# Gripping an Aromatic Strand and Its Loops: A Tutorial in Questions

How does a small helical protein hold a surface that is part grease, part charge and part bare backbone? The target here, an LTD domain-containing protein from Bacteroidota, poses that problem. Its site combines a strand carrying a tryptophan and an arginine, a nearby tyrosine, and loops lined with small, greasy and polar residues. A binder has to cover the greasy parts without leaving polar groups unsatisfied.

Everything below, structures and outcomes alike, is computed; no assay has tested any of it.

Target sequence: MKQSRAFILFLIICIIFNSCSKDDDNPDITKSVVINELMAINSYTAADQDGEYDDWIELYNLSSNEINLEGYYLSDSKKNRTKWKFPPGTSIAGKGYLIIWADSDTTQAGLHTNYKLSSLGENVLLLSPDLEIIDHVEYGAQANELAYARVPNGTGSFVWRYATFNASND

Starting binder, 86 residues: MSREEIQKYIEKLQESLGNAKEARKYVMEAVEAGNPELLEIFIVILLEEVKKESLIQKKEKARENPNDAEGYKKLLLEVFDFFASQ

Structure prediction before any mutation:
Amino acid sequence: MKQSRAFILFLIICIIFNSCSKDDDNPDITKSVVINELMAINSYTAADQDGEYDDWIELYNLSSNEINLEGYYLSDSKKNRTKWKFPPGTSIAGKGYLIIWADSDTTQAGLHTNYKLSSLGENVLLLSPDLEIIDHVEYGAQANELAYARVPNGTGSFVWRYATFNASND
Amino acid sequence: MSREEIQKYIEKLQESLGNAKEARKYVMEAVEAGNPELLEIFIVILLEEVKKESLIQKKEKARENPNDAEGYKKLLLEVFDFFASQ
Repeated sequence: MKQSRAFILFLIICIIFNSCSKDDDNPDITKSVVINELMAINSYTAADQDGEYDDWIELYNLSSNEINLEGYYLSDSKKNRTKWKFPPGTSIAGKGYLIIWADSDTTQAGLHTNYKLSSLGENVLLLSPDLEIIDHVEYGAQANELAYARVPNGTGSFVWRYATFNASND
Repeated sequence: MSREEIQKYIEKLQESLGNAKEARKYVMEAVEAGNPELLEIFIVILLEEVKKESLIQKKEKARENPNDAEGYKKLLLEVFDFFASQ
């Protein structure tokens, strides 16, 4: 009873404080690019520009603005946050998708990491140039041709499903 | 068995994971169907819930014989038993 009244008063005060900040990071803009879909056993879902069927990670840009990813990182370990760095000139269009091939083949044109996705499960981390975690998914064991994808597109929890390569998961 | 039929099973199992009795219904339907692709997918979905390293390793080894429905049935039931015991 008494704790409930104090809790209500505290909430009112917090609302007032939140409306007065001029250095305010608007909560609606804290996360613009997310890990949207991944596949670790790709036999025929999608081929890269050289006709190879490799592991892939898909990012989605929730904002309507193009976002520059130069200097950002992908990694499979919180202990090695600089494992793979996005090259200069990498951007993701507003409401757009970006495919990264996790195939240990950095000699190919396009976005190709220096590691593969584990079919036994691991992490995918998207990190800022300051090594802050922007998004993180832990994925488990994989089945052939099965994707792990956010449903609803970009905002939902990850579920197992057949892939929606370079397109909305809805 | 079509991709559309398998996709519906994927959805149903995932929706049922909060109720082991309901999940068992779909697991037994997959065993009855005997489709190796469906069986492997069900193993993967349940392994996400249990995250048991020894079972994950058994699943990875089972991929060496991807059309072995009997091997997958046996493993699916083993994984489900562990899932249901938690």

In the starting model, binder helix 1 runs along target residues Trp160, Arg161 and Tyr162. Its Arg3 and Ile6 meet Tyr162, Gln7 meets Arg161, and Ile10 and Gln14 meet Trp160. Binder helix 3 covers Trp160 and the loop from Ala141 to Leu146, while helix 4 reaches Leu120 and Gln142. Each variant below changes one or two binder residues in the best design so far.

## Helices 1 and 3 over the strand

Q: On the binder, Arg3 to Leu in helix 1 is combined with Ile45 to Tyr in helix 3. What happens?

A: The variant is much less likely to bind, by the model, so the best design so far stays as it is. Arg3 hydrogen-bonds to target Tyr44 and lies against Tyr44 and Tyr162; Ile45 covers Trp160. With both replacements, the model finds no pose it trusts, so there are no new contacts to read. Leucine lacks arginine's charge and polarity, which may matter beside two tyrosines, but the pair can't be separated.

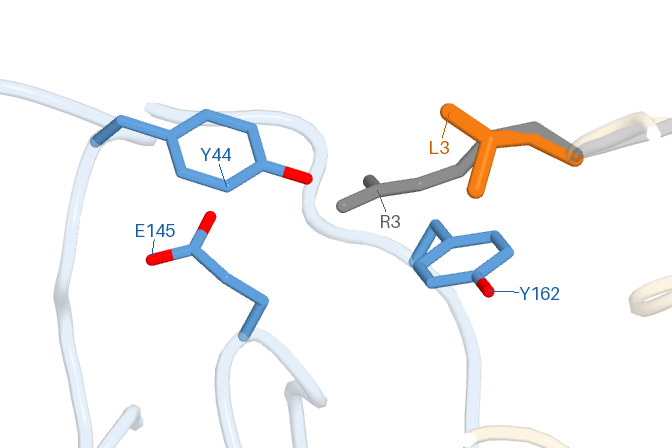
Binder Arg3 to Leu near target Tyr44, Glu145 and Tyr162, with the old side chain gray, the new one orange, target residues blue, and the variant laid onto the earlier design's pose. The close-ups each come from a single predicted structure, whose polar contacts are dashed; only those that persist from model to model count as bonds in the text.

Q: Ile10 to Ala in helix 1 joins Glu40 to Lys in helix 3. Does the interface hold?

A: This variant is much less likely to bind, by the model, and is not kept. Ile10 rests on Trp160 and Glu40 on Ala143; neither replacement keeps a steady contact. Nearby, Gln14 moves from Trp160 to Val159, and Glu37 loses its hydrogen bond to Tyr162. Alanine is probably too small to cover the tryptophan, though the lysine may share the blame.

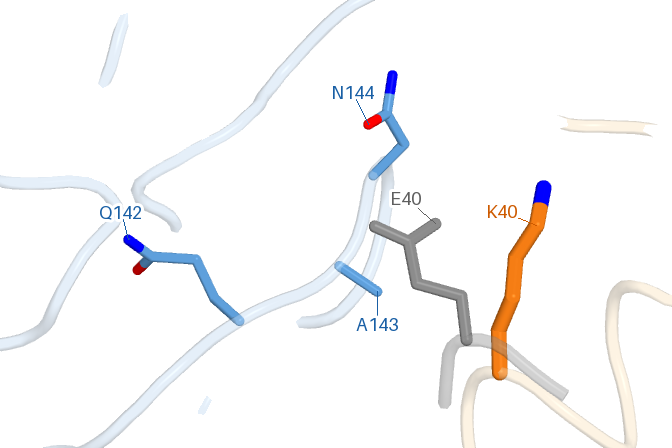
Binder Glu40 to Lys, with target Gln142, Ala143 and Asn144.

Q: Gln7 to Asp in helix 1 comes with Glu48 to Lys in helix 3. Could an acid facing target Arg161 help?

A: By the model, the variant is much less likely to bind, and the best design so far is unchanged. Gln7 lies on Arg161 and hydrogen-bonds to the backbone of Tyr162, while Glu48 hydrogen-bonds to the backbone of Gly140. The prediction for the new pair is too unsure to show what replaces these contacts. Aspartate is shorter than glutamine, so it may not reach as far, whatever its charge offers.

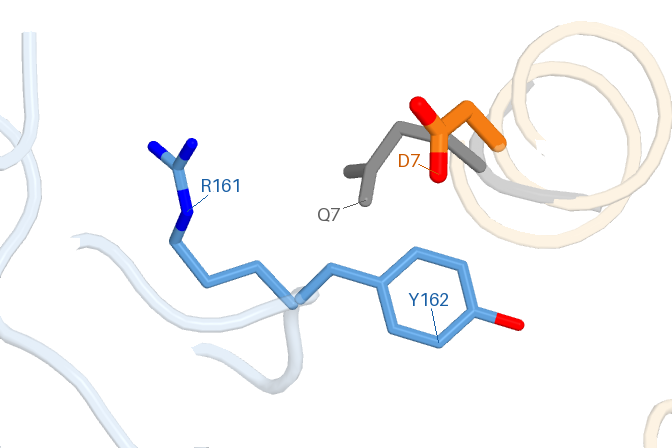
Binder Gln7 to Asp beside target Arg161 and Tyr162, laid onto the earlier design's pose.

## The loop side and the middle of the helices

Q: Glu40 to Ile in helix 3 is paired with Arg63 to Tyr in helix 4. Which way does the prediction move?

A: Hardly at all: the variant is about as likely to bind, by the model, and is not carried forward. Ile40 sits on Ala143 just as Glu40 does. Arg63 only grazes target Ile41 and Ser119, whereas Tyr63 hydrogen-bonds to the backbone of Asn144. A greasy side chain suits a neighbor like alanine, but the gain, if any, doesn't show.

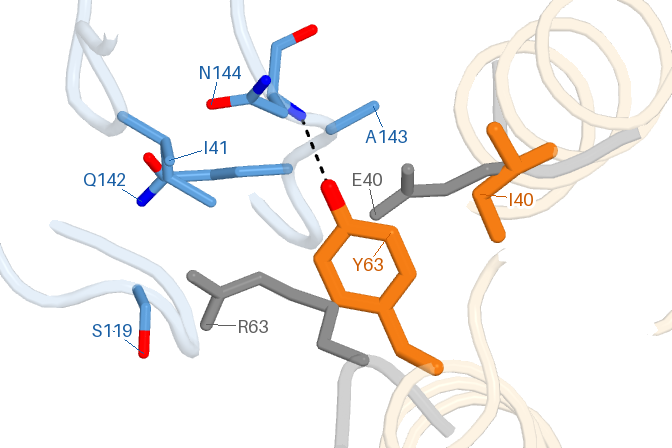
Binder Arg63 to Tyr and Glu40 to Ile near target Ile41, Ser119, Gln142, Ala143 and Asn144.

Q: Glu11 to Phe in helix 1 is tried with Glu48 to Pro in helix 3. What does the pair do?

A: It is more likely to bind, by the model, and both replacements are carried forward. Glu11 has no steady contact, while Phe11 lies against Arg161. Pro48 gives up Glu48's hydrogen bond to the backbone of Gly140 and gains nothing in return; Gln14 also picks up Val159. Phenylalanine's broad, flat face can stack on an arginine, which may be the source of the gain, but the two changes are never tested apart.

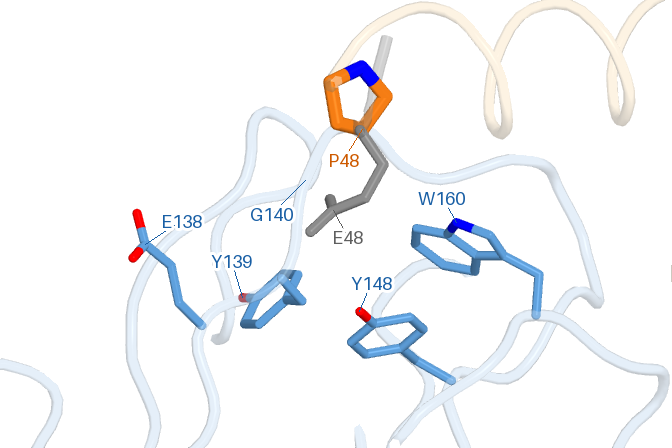
Binder Glu48 to Pro, with target Glu138, Tyr139, Gly140, Tyr148 and Trp160.

Q: Ile10 to Arg in helix 1 is joined by Glu37 to Ser in helix 3. Can these positions take the change?

A: The variant is much less likely to bind, by the model, so Ile10 and Glu37 remain. They supply a greasy contact with Trp160 and a hydrogen bond to Tyr162. No dependable pose emerges for Arg10 and Ser37. A charged side chain in place of a greasy one is a plausible problem, and serine is also much shorter than glutamate.

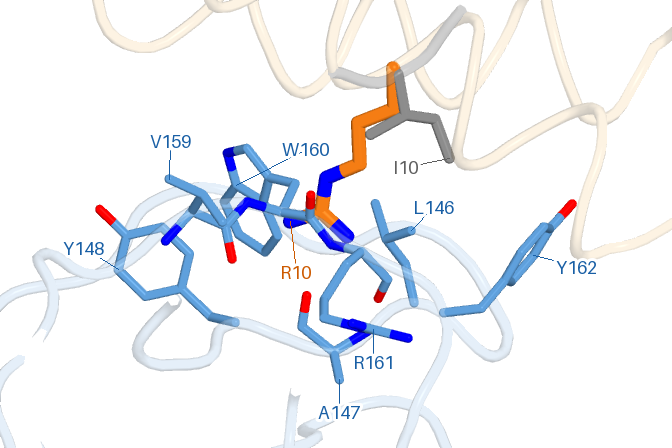
Binder Ile10 to Arg near target Leu146, Ala147, Tyr148, Val159, Trp160, Arg161 and Tyr162, laid onto the earlier design's pose.

Q: Ile6 to Ala in helix 1 accompanies Lys59 to Tyr in helix 4. Is anything won or lost?

A: Neither, to any clear degree: the variant is about as likely to bind, by the model, and the best design so far stands. Ala6 still touches Tyr162, as Ile6 does. Tyr59 keeps the hydrogen bond that Lys59 makes to the backbone of Gln142 and adds contact with Ala141. Arg63 gains hydrogen bonds to Ser119 and to the backbone of Gln142. The smaller Ala6 may offset these gains, but the contacts don't settle it.

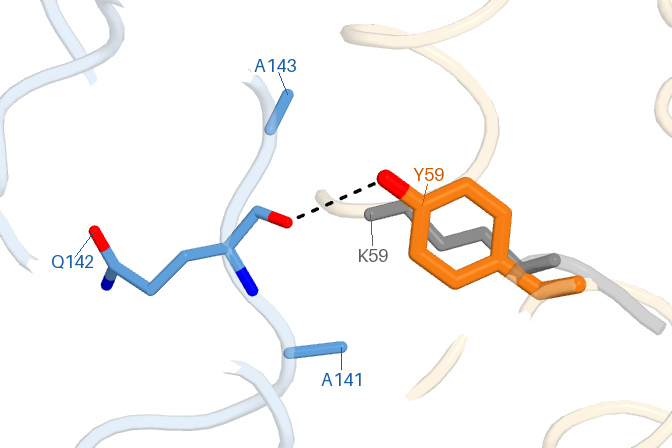
Binder Lys59 to Tyr beside target Ala141, Gln142 and Ala143.

## Around the target's Tyr162

Q: Arg3 to Gln in helix 1 is a single replacement. Is a neutral polar side chain enough here?

A: No, by the model: the variant is much less likely to bind, and Arg3 stays. Arg3 hydrogen-bonds to Tyr44 and lies on Tyr162, while the model commits to no placement for Gln3. Because nothing else changes, the drop belongs to this position. Glutamine is polar but shorter and uncharged, so arginine's reach or charge probably matters.

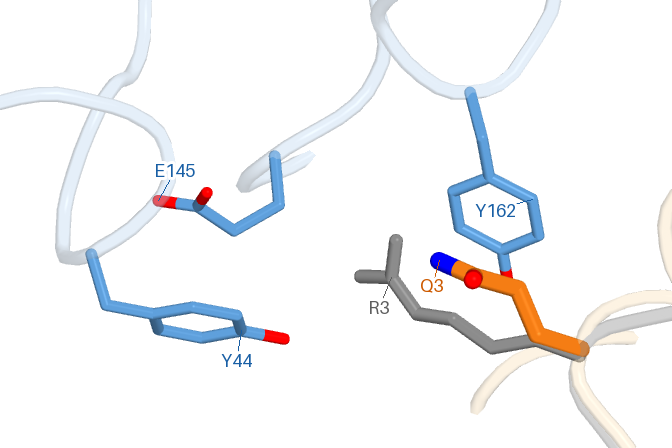
Binder Arg3 to Gln near target Tyr44, Glu145 and Tyr162.

Q: Binder Ile41 to Phe, in helix 3, is also made alone. How does the larger ring fare?

A: This variant is more likely to bind, by the model, and Phe41 is carried forward. Ile41 touches Leu146 and Tyr162; Phe41 keeps both and adds Ala143. Around it, Ile10 shifts from Trp160 to Arg161, Val44 trades Ala141 for Leu146, and Arg3 loses its hydrogen bond to Tyr44. The larger aromatic side chain probably covers more of this greasy pocket, outweighing those losses.

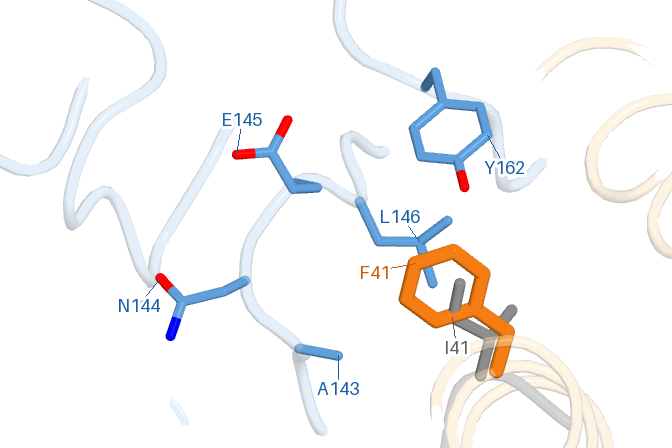
Binder Ile41 to Phe, with target Ala143, Asn144, Glu145, Leu146 and Tyr162.

Q: Gln7 to Asp returns, this time with Glu60 to Ser in helix 4. Does the new setting change the answer?

A: The variant is much less likely to bind, by the model, and neither replacement is kept. Gln7 now lies against both Arg161 and Tyr162 and still hydrogen-bonds to the backbone of Tyr162; Glu60 rests on Leu120. Again the model offers no trustworthy pose. Two different partners with the same result point toward Asp7, whose shorter side chain may fall short, though neither test isolates it.

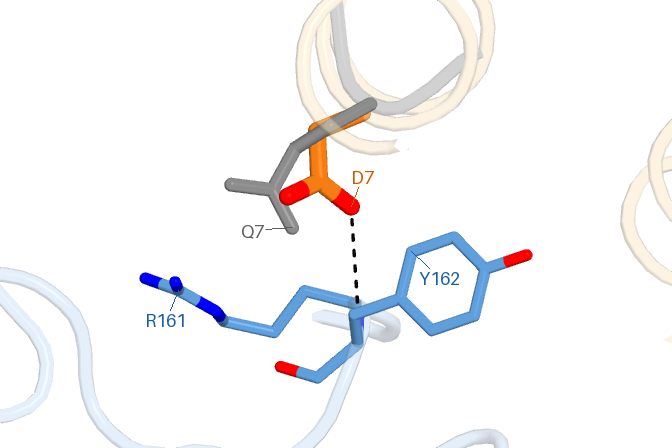
Binder Gln7 to Asp beside target Arg161 and Tyr162.

Q: Glu37 to Leu and Ile45 to Met both fall in helix 3. Will greasier or more flexible side chains do?

A: By the model, the variant is much less likely to bind, and the best design so far is kept. Glu37 hydrogen-bonds to Tyr162 and lies against it; Leu37 only grazes it. Met45 still covers Trp160, as Ile45 does. Leucine can't replace a side-chain hydrogen bond, a likely part of the cost, although Met45 may contribute too.

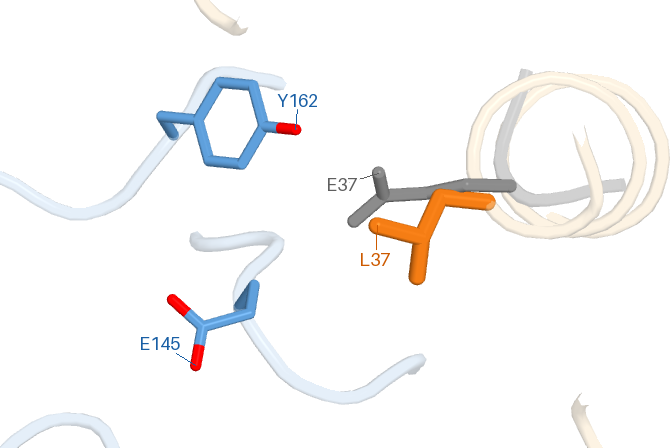
Binder Glu37 to Leu near target Glu145 and Tyr162.

## Helix 4 beside the loops

Q: Ile45 to Asn in helix 3 is combined with Lys59 to Arg in helix 4. What do two polar replacements bring?

A: The variant is much less likely to bind, by the model, and is dropped. Asn45 stays on Trp160 and adds a hydrogen bond to the backbone of Ala141, but Arg59 loses the one Lys59 makes to the backbone of Gln142. The whole pose shifts, and Glu37 and Phe41 no longer lie against Tyr162. A polar asparagine is probably a poor cover for tryptophan, but Arg59 could be equally responsible.

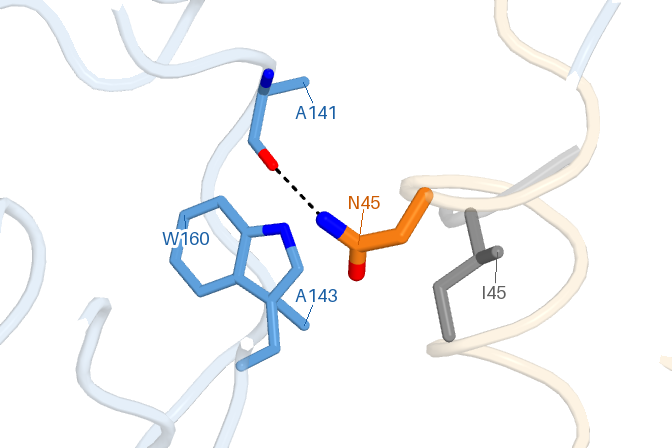
Binder Ile45 to Asn near target Ala141, Ala143 and Trp160, with the old binder laid onto the new pose.

Q: Ile56 to Leu and Lys59 to Tyr sit close together in helix 4. What does this pair do?

A: It is more likely to bind, by the model, and both replacements are carried forward. Ile56 grazes Leu120; Leu56 grazes Ala141 as well. Tyr59 keeps the hydrogen bond to the backbone of Gln142 and adds contact with Ala141. Arg63 now hydrogen-bonds to Ser119 and to the backbone of Gln142, while Val44 leaves Leu146 and Trp160 for Ala141. Tyrosine can offer both a ring and a polar group, which may help, but Leu56 can't be ruled out as a contributor.

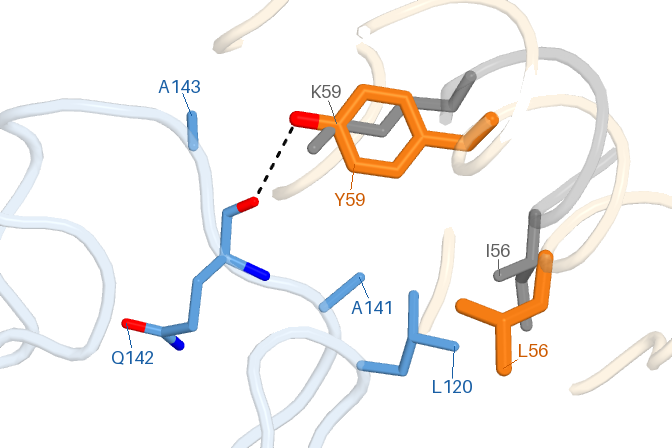
Binder Lys59 to Tyr and Ile56 to Leu, with target Leu120, Ala141, Gln142 and Ala143.

Q: Pro48 to Thr in helix 3 is tried with Leu56 to Trp in helix 4. Does more contact mean a better prediction?

A: Not here: the variant is less likely to bind, by the model, and Pro48 and Leu56 stay. Thr48 gains a hydrogen bond to Trp160, and Trp56 rests firmly on Leu120 and Gly140 where Leu56 only grazes. Arg63, however, loses its hydrogen bond to the backbone of Gln142. That loss may count, but the contacts as a whole don't explain the drop.

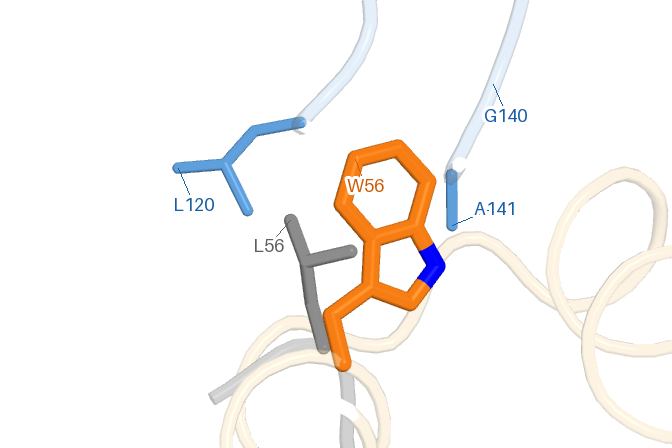
Binder Leu56 to Trp beside target Leu120, Gly140 and Ala141.

Q: Ile10 to Phe in helix 1 is paired with Glu60 to Arg in helix 4. Is there room for the ring?

A: The variant is much less likely to bind, by the model, and is not kept. Ile10 now only brushes Leu146, Trp160 and Arg161, and Glu60 rests on Leu120. The new pair yields no reliable pose. Phenylalanine is bulkier than isoleucine and may not fit, though Arg60 also reverses a charge.

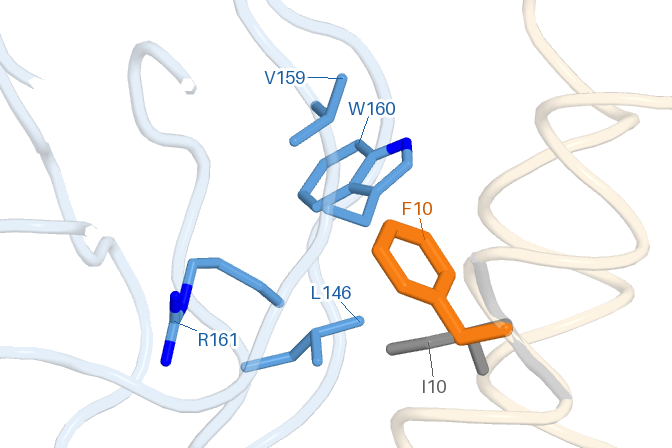
Binder Ile10 to Phe near target Leu146, Val159, Trp160 and Arg161, laid onto the earlier design's pose.

Q: Arg3 to Trp in helix 1 joins Glu60 to Pro in helix 4. Can a large aromatic stand in for arginine?

A: The variant is much less likely to bind, by the model, so Arg3 and Glu60 remain. Trp3 still lies on Tyr162 and Pro60 on Leu120, yet Arg63 loses its hydrogen bonds to Ser119 and to the backbone of Gln142. Trp3 lacks arginine's charge, a possible cost, but Pro60 may matter as much.

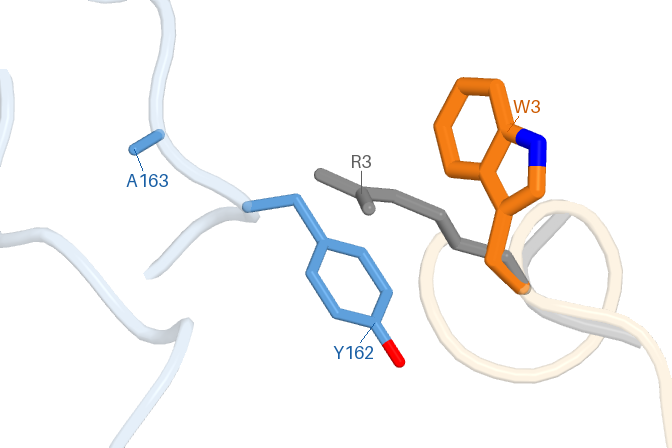
Binder Arg3 to Trp, with target Tyr162 and Ala163.

## The overall best design

The overall best design carries Phe11, Phe41, Pro48, Leu56 and Tyr59. It is far more likely to bind than the starting design, by the model, and its predicted interface is confident.

Final binder: MSREEIQKYIFKLQESLGNAKEARKYVMEAVEAGNPELLEFFIVILLPEVKKESLLQKYEKARENPNDAEGYKKLLLEVFDFFASQ

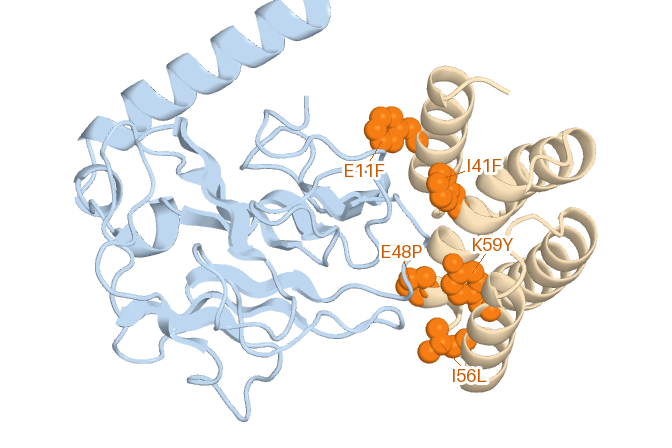
The whole final complex, with the target pale blue, the binder pale orange, and the side chains that differ from the start shown as orange spheres.

## What this target wants from a binder

Along helix 1, the predictions favor arginine at position 3, where leucine, glutamine and tryptophan all fare much worse; only glutamine is tested alone. They favor glutamine at 7, with its hydrogen bond to the backbone of Tyr162, and isoleucine at 10, where a smaller, a charged and a bulkier side chain each fail in company. Phenylalanine at 11 is a promising partner for Arg161, though its benefit is never separated from that of Pro48.

On helix 3, the clearest lesson is phenylalanine at 41, a single replacement that covers Ala143, Leu146 and Tyr162. Glutamate at 37 and isoleucine at 45 also look worth keeping, since every variant that changes them is predicted to do much worse, always with a second replacement present. Position 40 seems more forgiving of isoleucine.

On helix 4, tyrosine at 59 can touch Ala141 while holding the backbone of Gln142. Its pairing with Leu56 is favored, but its pairing with Ala6 makes no clear difference. Glutamate at 60 is best left alone for now, because its replacements have only been tried beside other risky ones.

The predictions advise against trimming or charging the side chain at 10, shortening Gln7, or trading Arg3 for an uncharged residue. They also caution against counting contacts: Trp56 and Thr48 together add some, and the prediction still falls.